# Reading a nanobody interface with TFB5

The starting design is a 115-residue nanobody modelled against the strands and N-terminal segment of its target, general transcription and DNA repair factor IIH subunit TFB5 from Microstromatales incertae sedis. All structures and binding effects here are computed, not measured.

Target: MRAIRSTLLTCDAALKQLLLSLEESRPNNARFVIEDLDETHLLVDSSMVDEIRSLLQEELDKNSWSLQEGA

Starting design: QVQLVESGGGLVQAGGSLRLSCAASGFTIDGVTTAWYRQAPGKEREWVAAIVSDGDSIKYADSVKGRFTISRDNAKNTVYLQMNSLKPEDTAVYYCYVLGDRKYWGQGTQVTVSA

Numbering runs sequentially along each chain, without an antibody scheme. The binder's CDR1 loop rests on target M1, A3, S6 and L43, while CDR2 follows target S6 to L8. CDR3 reaches target M1, I4, I34 and E35, and framework W47 lies against target L37 and D38. Each new design is made from, and compared with, the best so far, called the working design.

## Around the target's N-terminus

Would F27E with G31S change the nanobody's predicted binding?

Prediction: No, it is essentially the same, and the working design stays. Binder E27 keeps the contact that phenylalanine makes with target M1 and adds a hydrogen bond to its backbone. Binder position 31 has no steady contact either way.

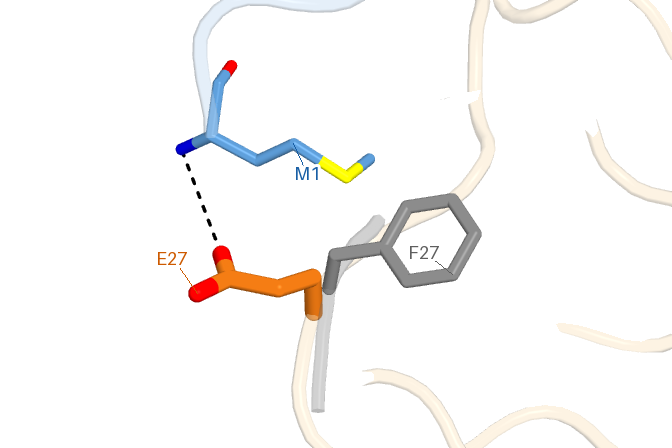
F27E beside target M1, with the old side chain gray, the new one orange and the target blue. In every panel, a dashed line is a polar contact in that particular model; the discussion ignores those that don't recur across predictions.

Does D101A with R102P improve modelled binding?

Prediction: No, it binds far worse. Binder position 101 trades packing against target M1 for a backbone hydrogen bond with R2, while position 102 stays peripheral. Binder D54 also loses its hydrogen bonds to target S6 and T7. Proline may constrain CDR3 and shift the pose, though either mutation could be responsible.

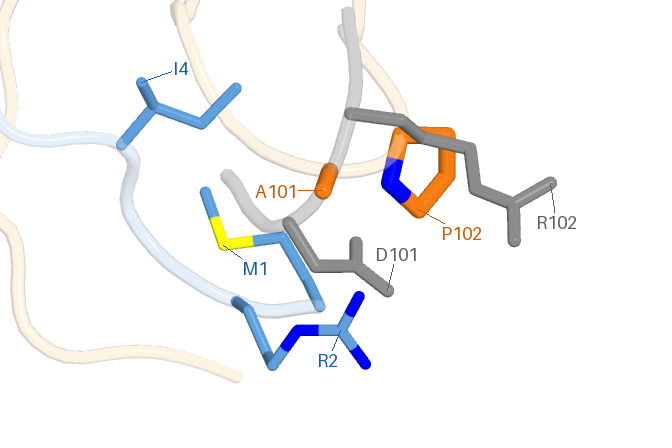
D101A and R102P with target M1, R2 and I4.

Can F27Q with T33D be expected to benefit binding?

Prediction: No, the pair is strongly detrimental. Binder Q27 lets go of target M1. Binder D33 retains the hydrogen bond to target S6 but loses L43, plausibly because aspartate lacks threonine's methyl group. Two CDR2 hydrogen bonds to target S6 also disappear.

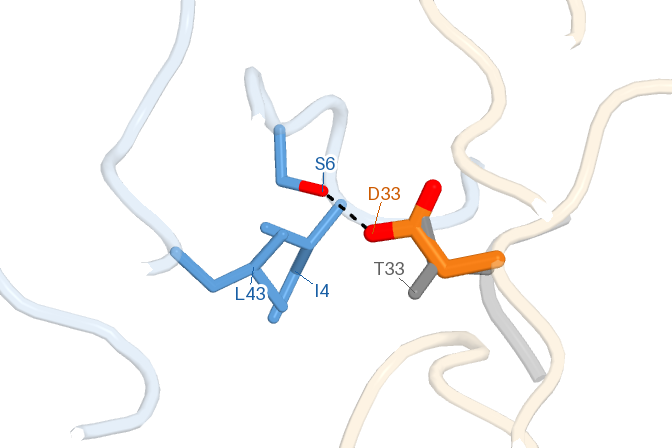
T33D with target I4, S6 and L43.

## The strands beneath CDR3 and CDR2

Claim: L99V gives a better predicted binder than the working design. Agree or disagree?

Prediction: Disagree; it binds far worse. Binder L99 spans target I4 and I34, whereas valine reaches only I34, and binder G100 loses its backbone hydrogen bond with I4. Valine seems too short for this hydrophobic patch.

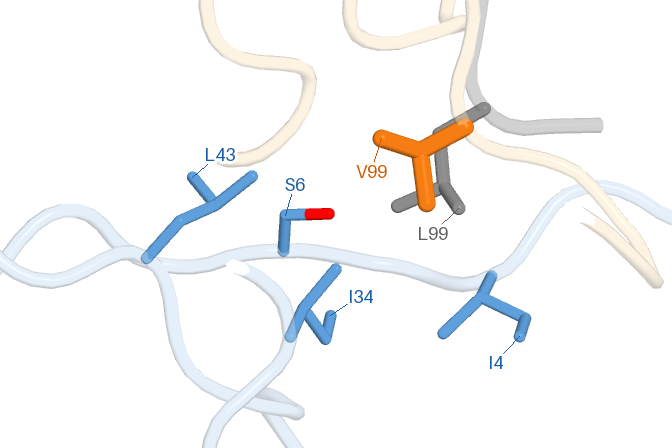
L99V with target I4, S6, I34 and L43.

How does L99I rate for modelled binding?

Prediction: Harmful, most likely. Isoleucine leaves target I4 and I34 for E35 and L43, and binder T33 loses its hydrogen bond to target S6. Since isoleucine and leucine are the same size, shape appears to matter as well.

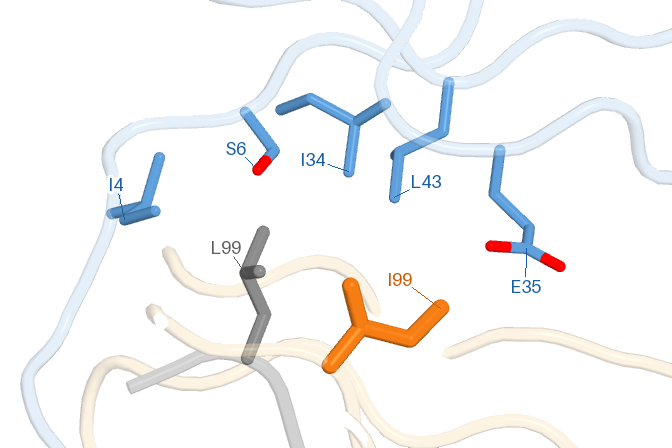
L99I with target I4, I34, E35 and L43.

Would S53K with K59R make any difference to computed binding?

Prediction: No, essentially none, so neither is kept. Binder K53 gives up serine's hydrogen bond to the target S6 backbone and only grazes R5, while binder R59 rests on target L8 as lysine does. Binder D54 loses target T7. The contacts do not explain why these losses cost so little.

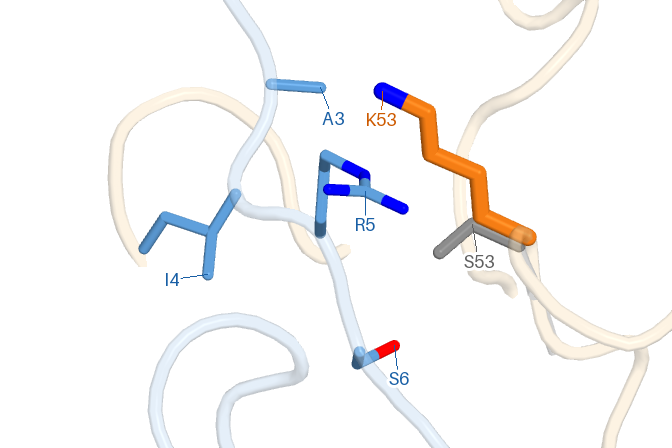
S53K with target A3, I4, R5 and S6.

Does V52L with Y104P strengthen predicted binding?

Prediction: No, it binds far worse. In the working design, binder V52 nestles against target T7, L8 and L43, and binder Y104 just brushes target M1. The variant cannot be placed reliably, so crowding by leucine and backbone distortion by proline remain guesses.

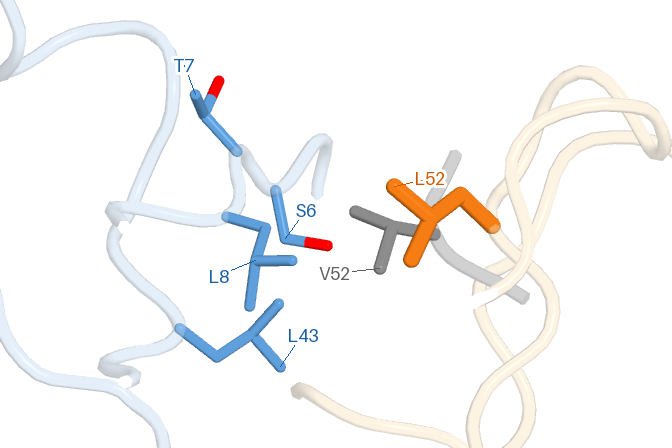
V52L laid onto the earlier design's pose, with target S6, T7, L8 and L43.

Can L99W be regarded as beneficial in the model?

Prediction: No, it is severely detrimental. Leucine's fit against target I4 and I34 gives way to a complex with no dependable arrangement. Tryptophan may be too bulky here.

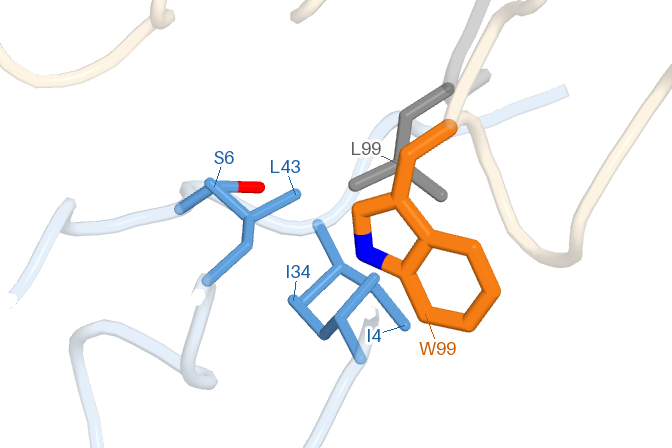
L99W with target I4, S6, I34 and L43.

Claim: Y97R with L99F improves on the working design's predicted binding. Agree or disagree?

Prediction: Agree, it binds better and becomes the working design. Binder R97 replaces tyrosine's hydrogen bond and packing at target E35 with a salt bridge. Binder F99 leaves target I4, keeps I34 and adds E35 and L43. Nearby, binder V32 and V98 gain target M1, and a backbone hydrogen bond from binder D101 to target R2 replaces that from G100 to I4. Charge pairing and a flat ring on hydrophobic side chains both plausibly help, but their contributions cannot be separated.

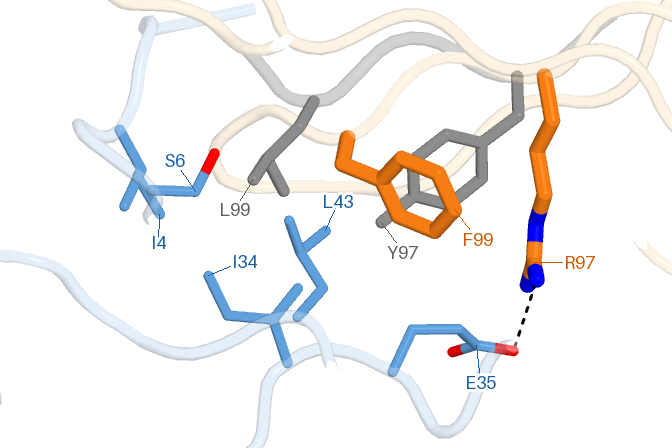
Y97R and L99F with target I4, I34, E35 and L43.

How does V52L with F99M rate for computed binding?

Prediction: Very harmful, most likely. Binder M99 keeps target E35 and L43 but loses I34, and binder K103 stops packing there too. Binder L52 adds target T7. Flexible methionine may cover the patch less well than a ring, although V52L may share the blame.

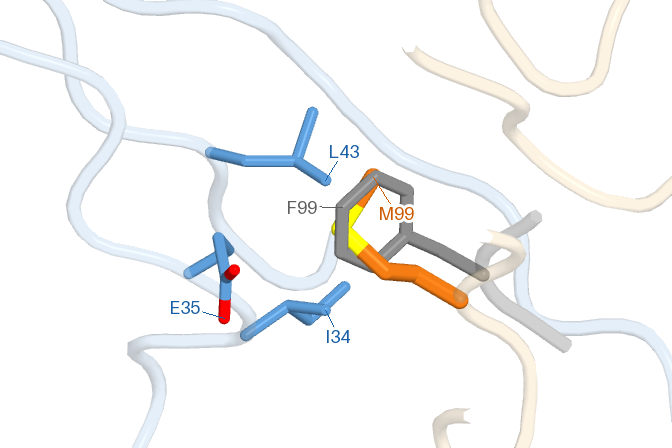
F99M with target I34, E35 and L43.

Would F99A be expected to bind any differently from the working design?

Prediction: Yes, far more weakly. Alanine removes the ring that covers target I34, E35 and L43, and no trustworthy pose emerges. This single mutation suggests that binder F99 anchors the interface.

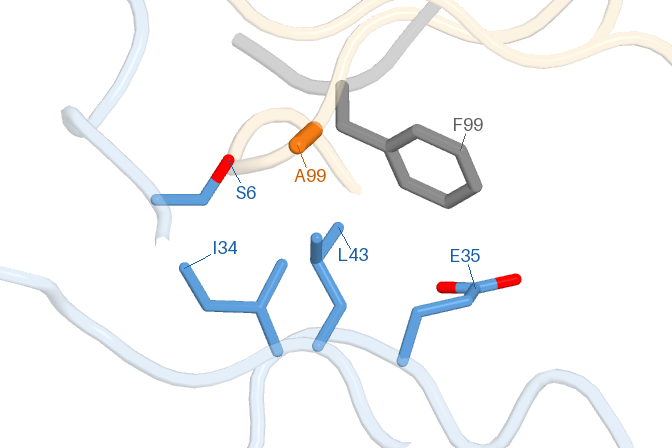
F99A with target S6, I34, E35 and L43.

Does T33N with F99W raise predicted binding?

Prediction: No, binding falls sharply. Binder W99 keeps phenylalanine's contacts and adds target L37 and a hydrogen bond to E35. Binder N33 keeps threonine's and adds a hydrogen bond to the target I4 backbone. These gains do not explain the result, though tryptophan's bulk is again a suspect.

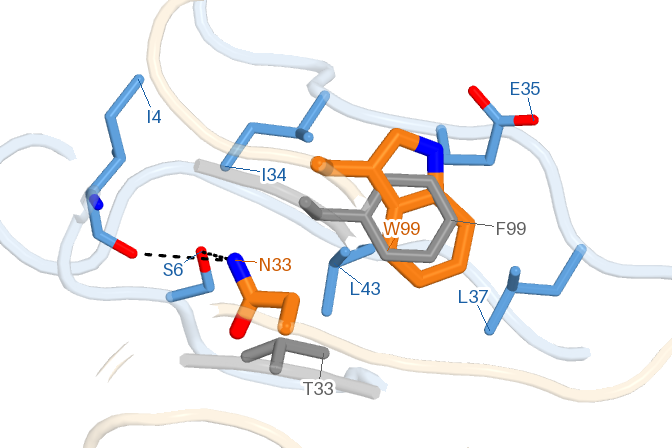
T33N and F99W with target I4, S6, I34, E35, L37 and L43.

Can K59H with F99E be expected to help engage the target?

Prediction: No, the pair is highly detrimental. Binder H59 still touches target L8. Binder E99 reaches target I34 and L43 but brings a negative charge close to E35, where repulsion is likely. Binder V32 and D101 also lose target M1.

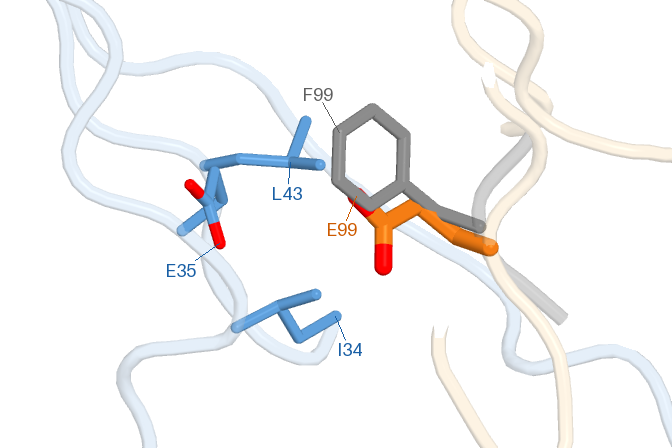
F99E with target I34, E35 and L43.

## The flanks of the interface

Claim: F27W with V98I makes a better modelled binder. Agree or disagree?

Prediction: Disagree; it binds far worse. The larger ring at binder position 27 extends from target M1 to R2 and A3. Binder I98 and V32 lose M1, although V2 gains it. Disturbed packing around M1 may outweigh the added surface.

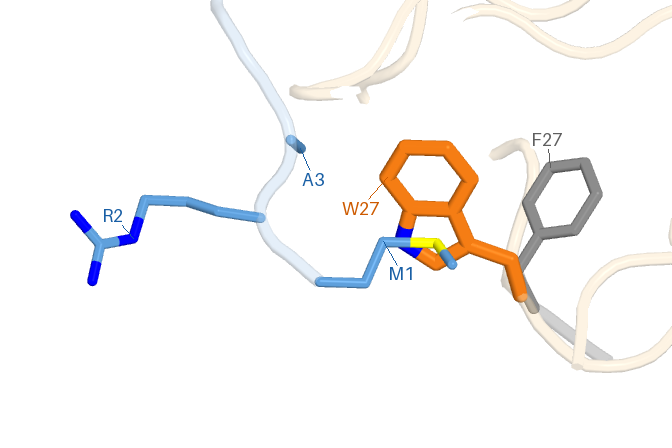
F27W with target M1, R2 and A3.

How does A50Y with K59H rate for predicted binding?

Prediction: Harmful, most likely. Binder A50 only skims target L8, whereas tyrosine lies against L37. Binder H59 keeps target L8, but binder V52 shifts from L8 to L43, and binder W47 gains a hydrogen bond to target D38. The contacts offer no clear cause.

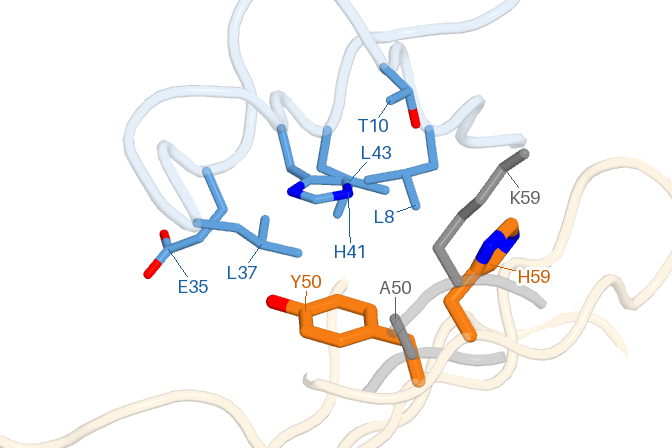
A50Y and K59H with target L8, L37 and L43.

Would F27L with D101T alter computed binding?

Prediction: Yes, it becomes much weaker. Binder L27 loses target M1, as do V32 and V98. Binder T101 still touches M1 but lacks aspartate's packing and hydrogen bonds with target R2. Together the mutations appear to loosen the hold on the target's N-terminus.

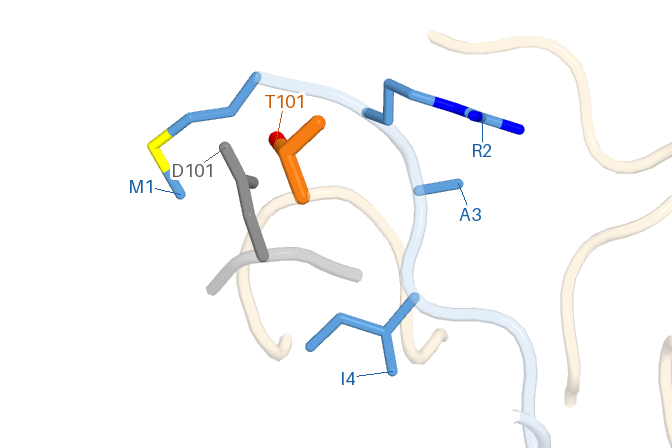
D101T with target M1, R2, A3 and I4.

Does G31H with V52L improve binding in the model?

Prediction: No, it binds worse. Binder H31 settles against target A3, which glycine scarcely reaches, and binder L52 adds target T7 to L8. However, binder S53 loses its hydrogen bond to the target S6 backbone, perhaps because added bulk displaces CDR2.

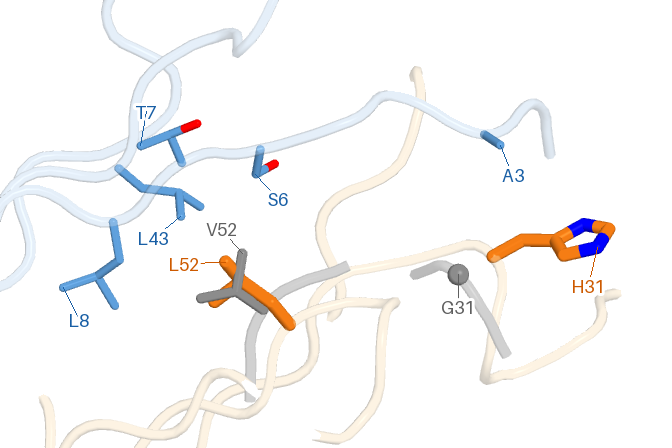
G31H and V52L with target A3, S6, T7 and L8.

Can S53N be regarded as beneficial for predicted binding?

Prediction: Yes, it is beneficial and joins the working design. Binder N53 keeps serine's hydrogen bond to the target S6 backbone and also leans on R5. Binder D56 gains a salt bridge with target R5, and binder D101 gains target I4. Asparagine seems to add reach while preserving a bond that lysine loses.

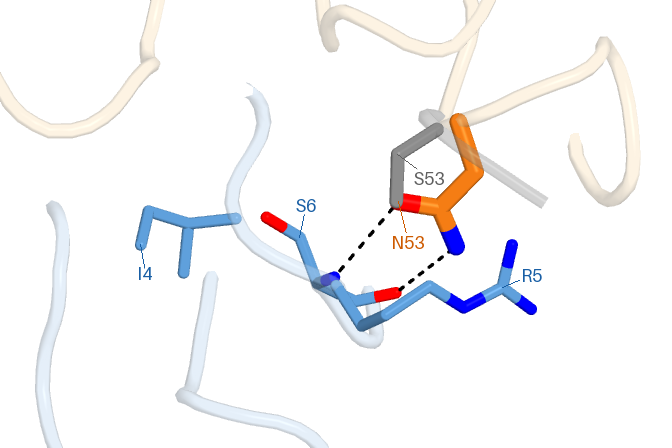
S53N with target I4, R5 and S6.

## What this target wants from a binder

The best design overall carries S53N, Y97R and L99F. It is predicted to bind better than the starting design, with a confidently modelled interface.

Final design: QVQLVESGGGLVQAGGSLRLSCAASGFTIDGVTTAWYRQAPGKEREWVAAIVNDGDSIKYADSVKGRFTISRDNAKNTVYLQMNSLKPEDTAVYYCRVFGDRKYWGQGTQVTVSA

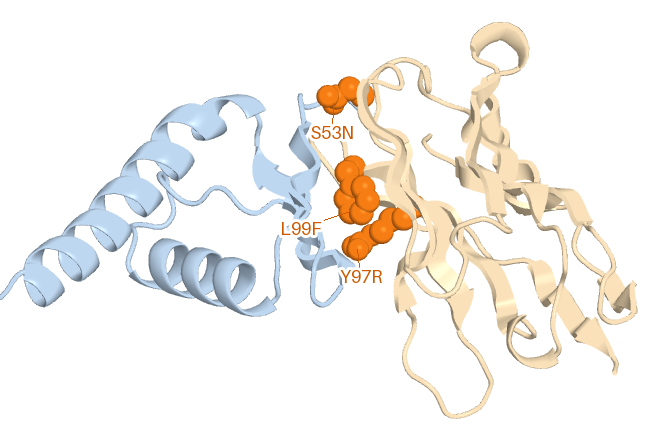
The final complex, with the target pale blue, the binder pale orange and the mutated side chains as orange spheres.

The predictions favor phenylalanine at binder position 99, covering target I34, E35 and L43, with positive R97 and K103 pairing with E35. In CDR2, they favor a compact V52 against target L8, a neutral hydrogen-bonding N53 at the S6 backbone and an acidic D56 beside R5. They also favor keeping binder F27, V32 and V98 around target M1, D101 along the target R2 backbone, and T33 against target L43. Aromatic W47 covers target L37, D38 and H41, but is never varied.

At binder position 99, the predictions argue against small or beta-branched side chains and tryptophan. With less certainty, because the evidence comes from paired mutations, they also disfavor glutamate or methionine there, leucine at 52, histidine at 59, prolines in CDR3 and changes that release target M1. Extra contacts alone do not ensure better predicted binding; shape and charge appear to matter more.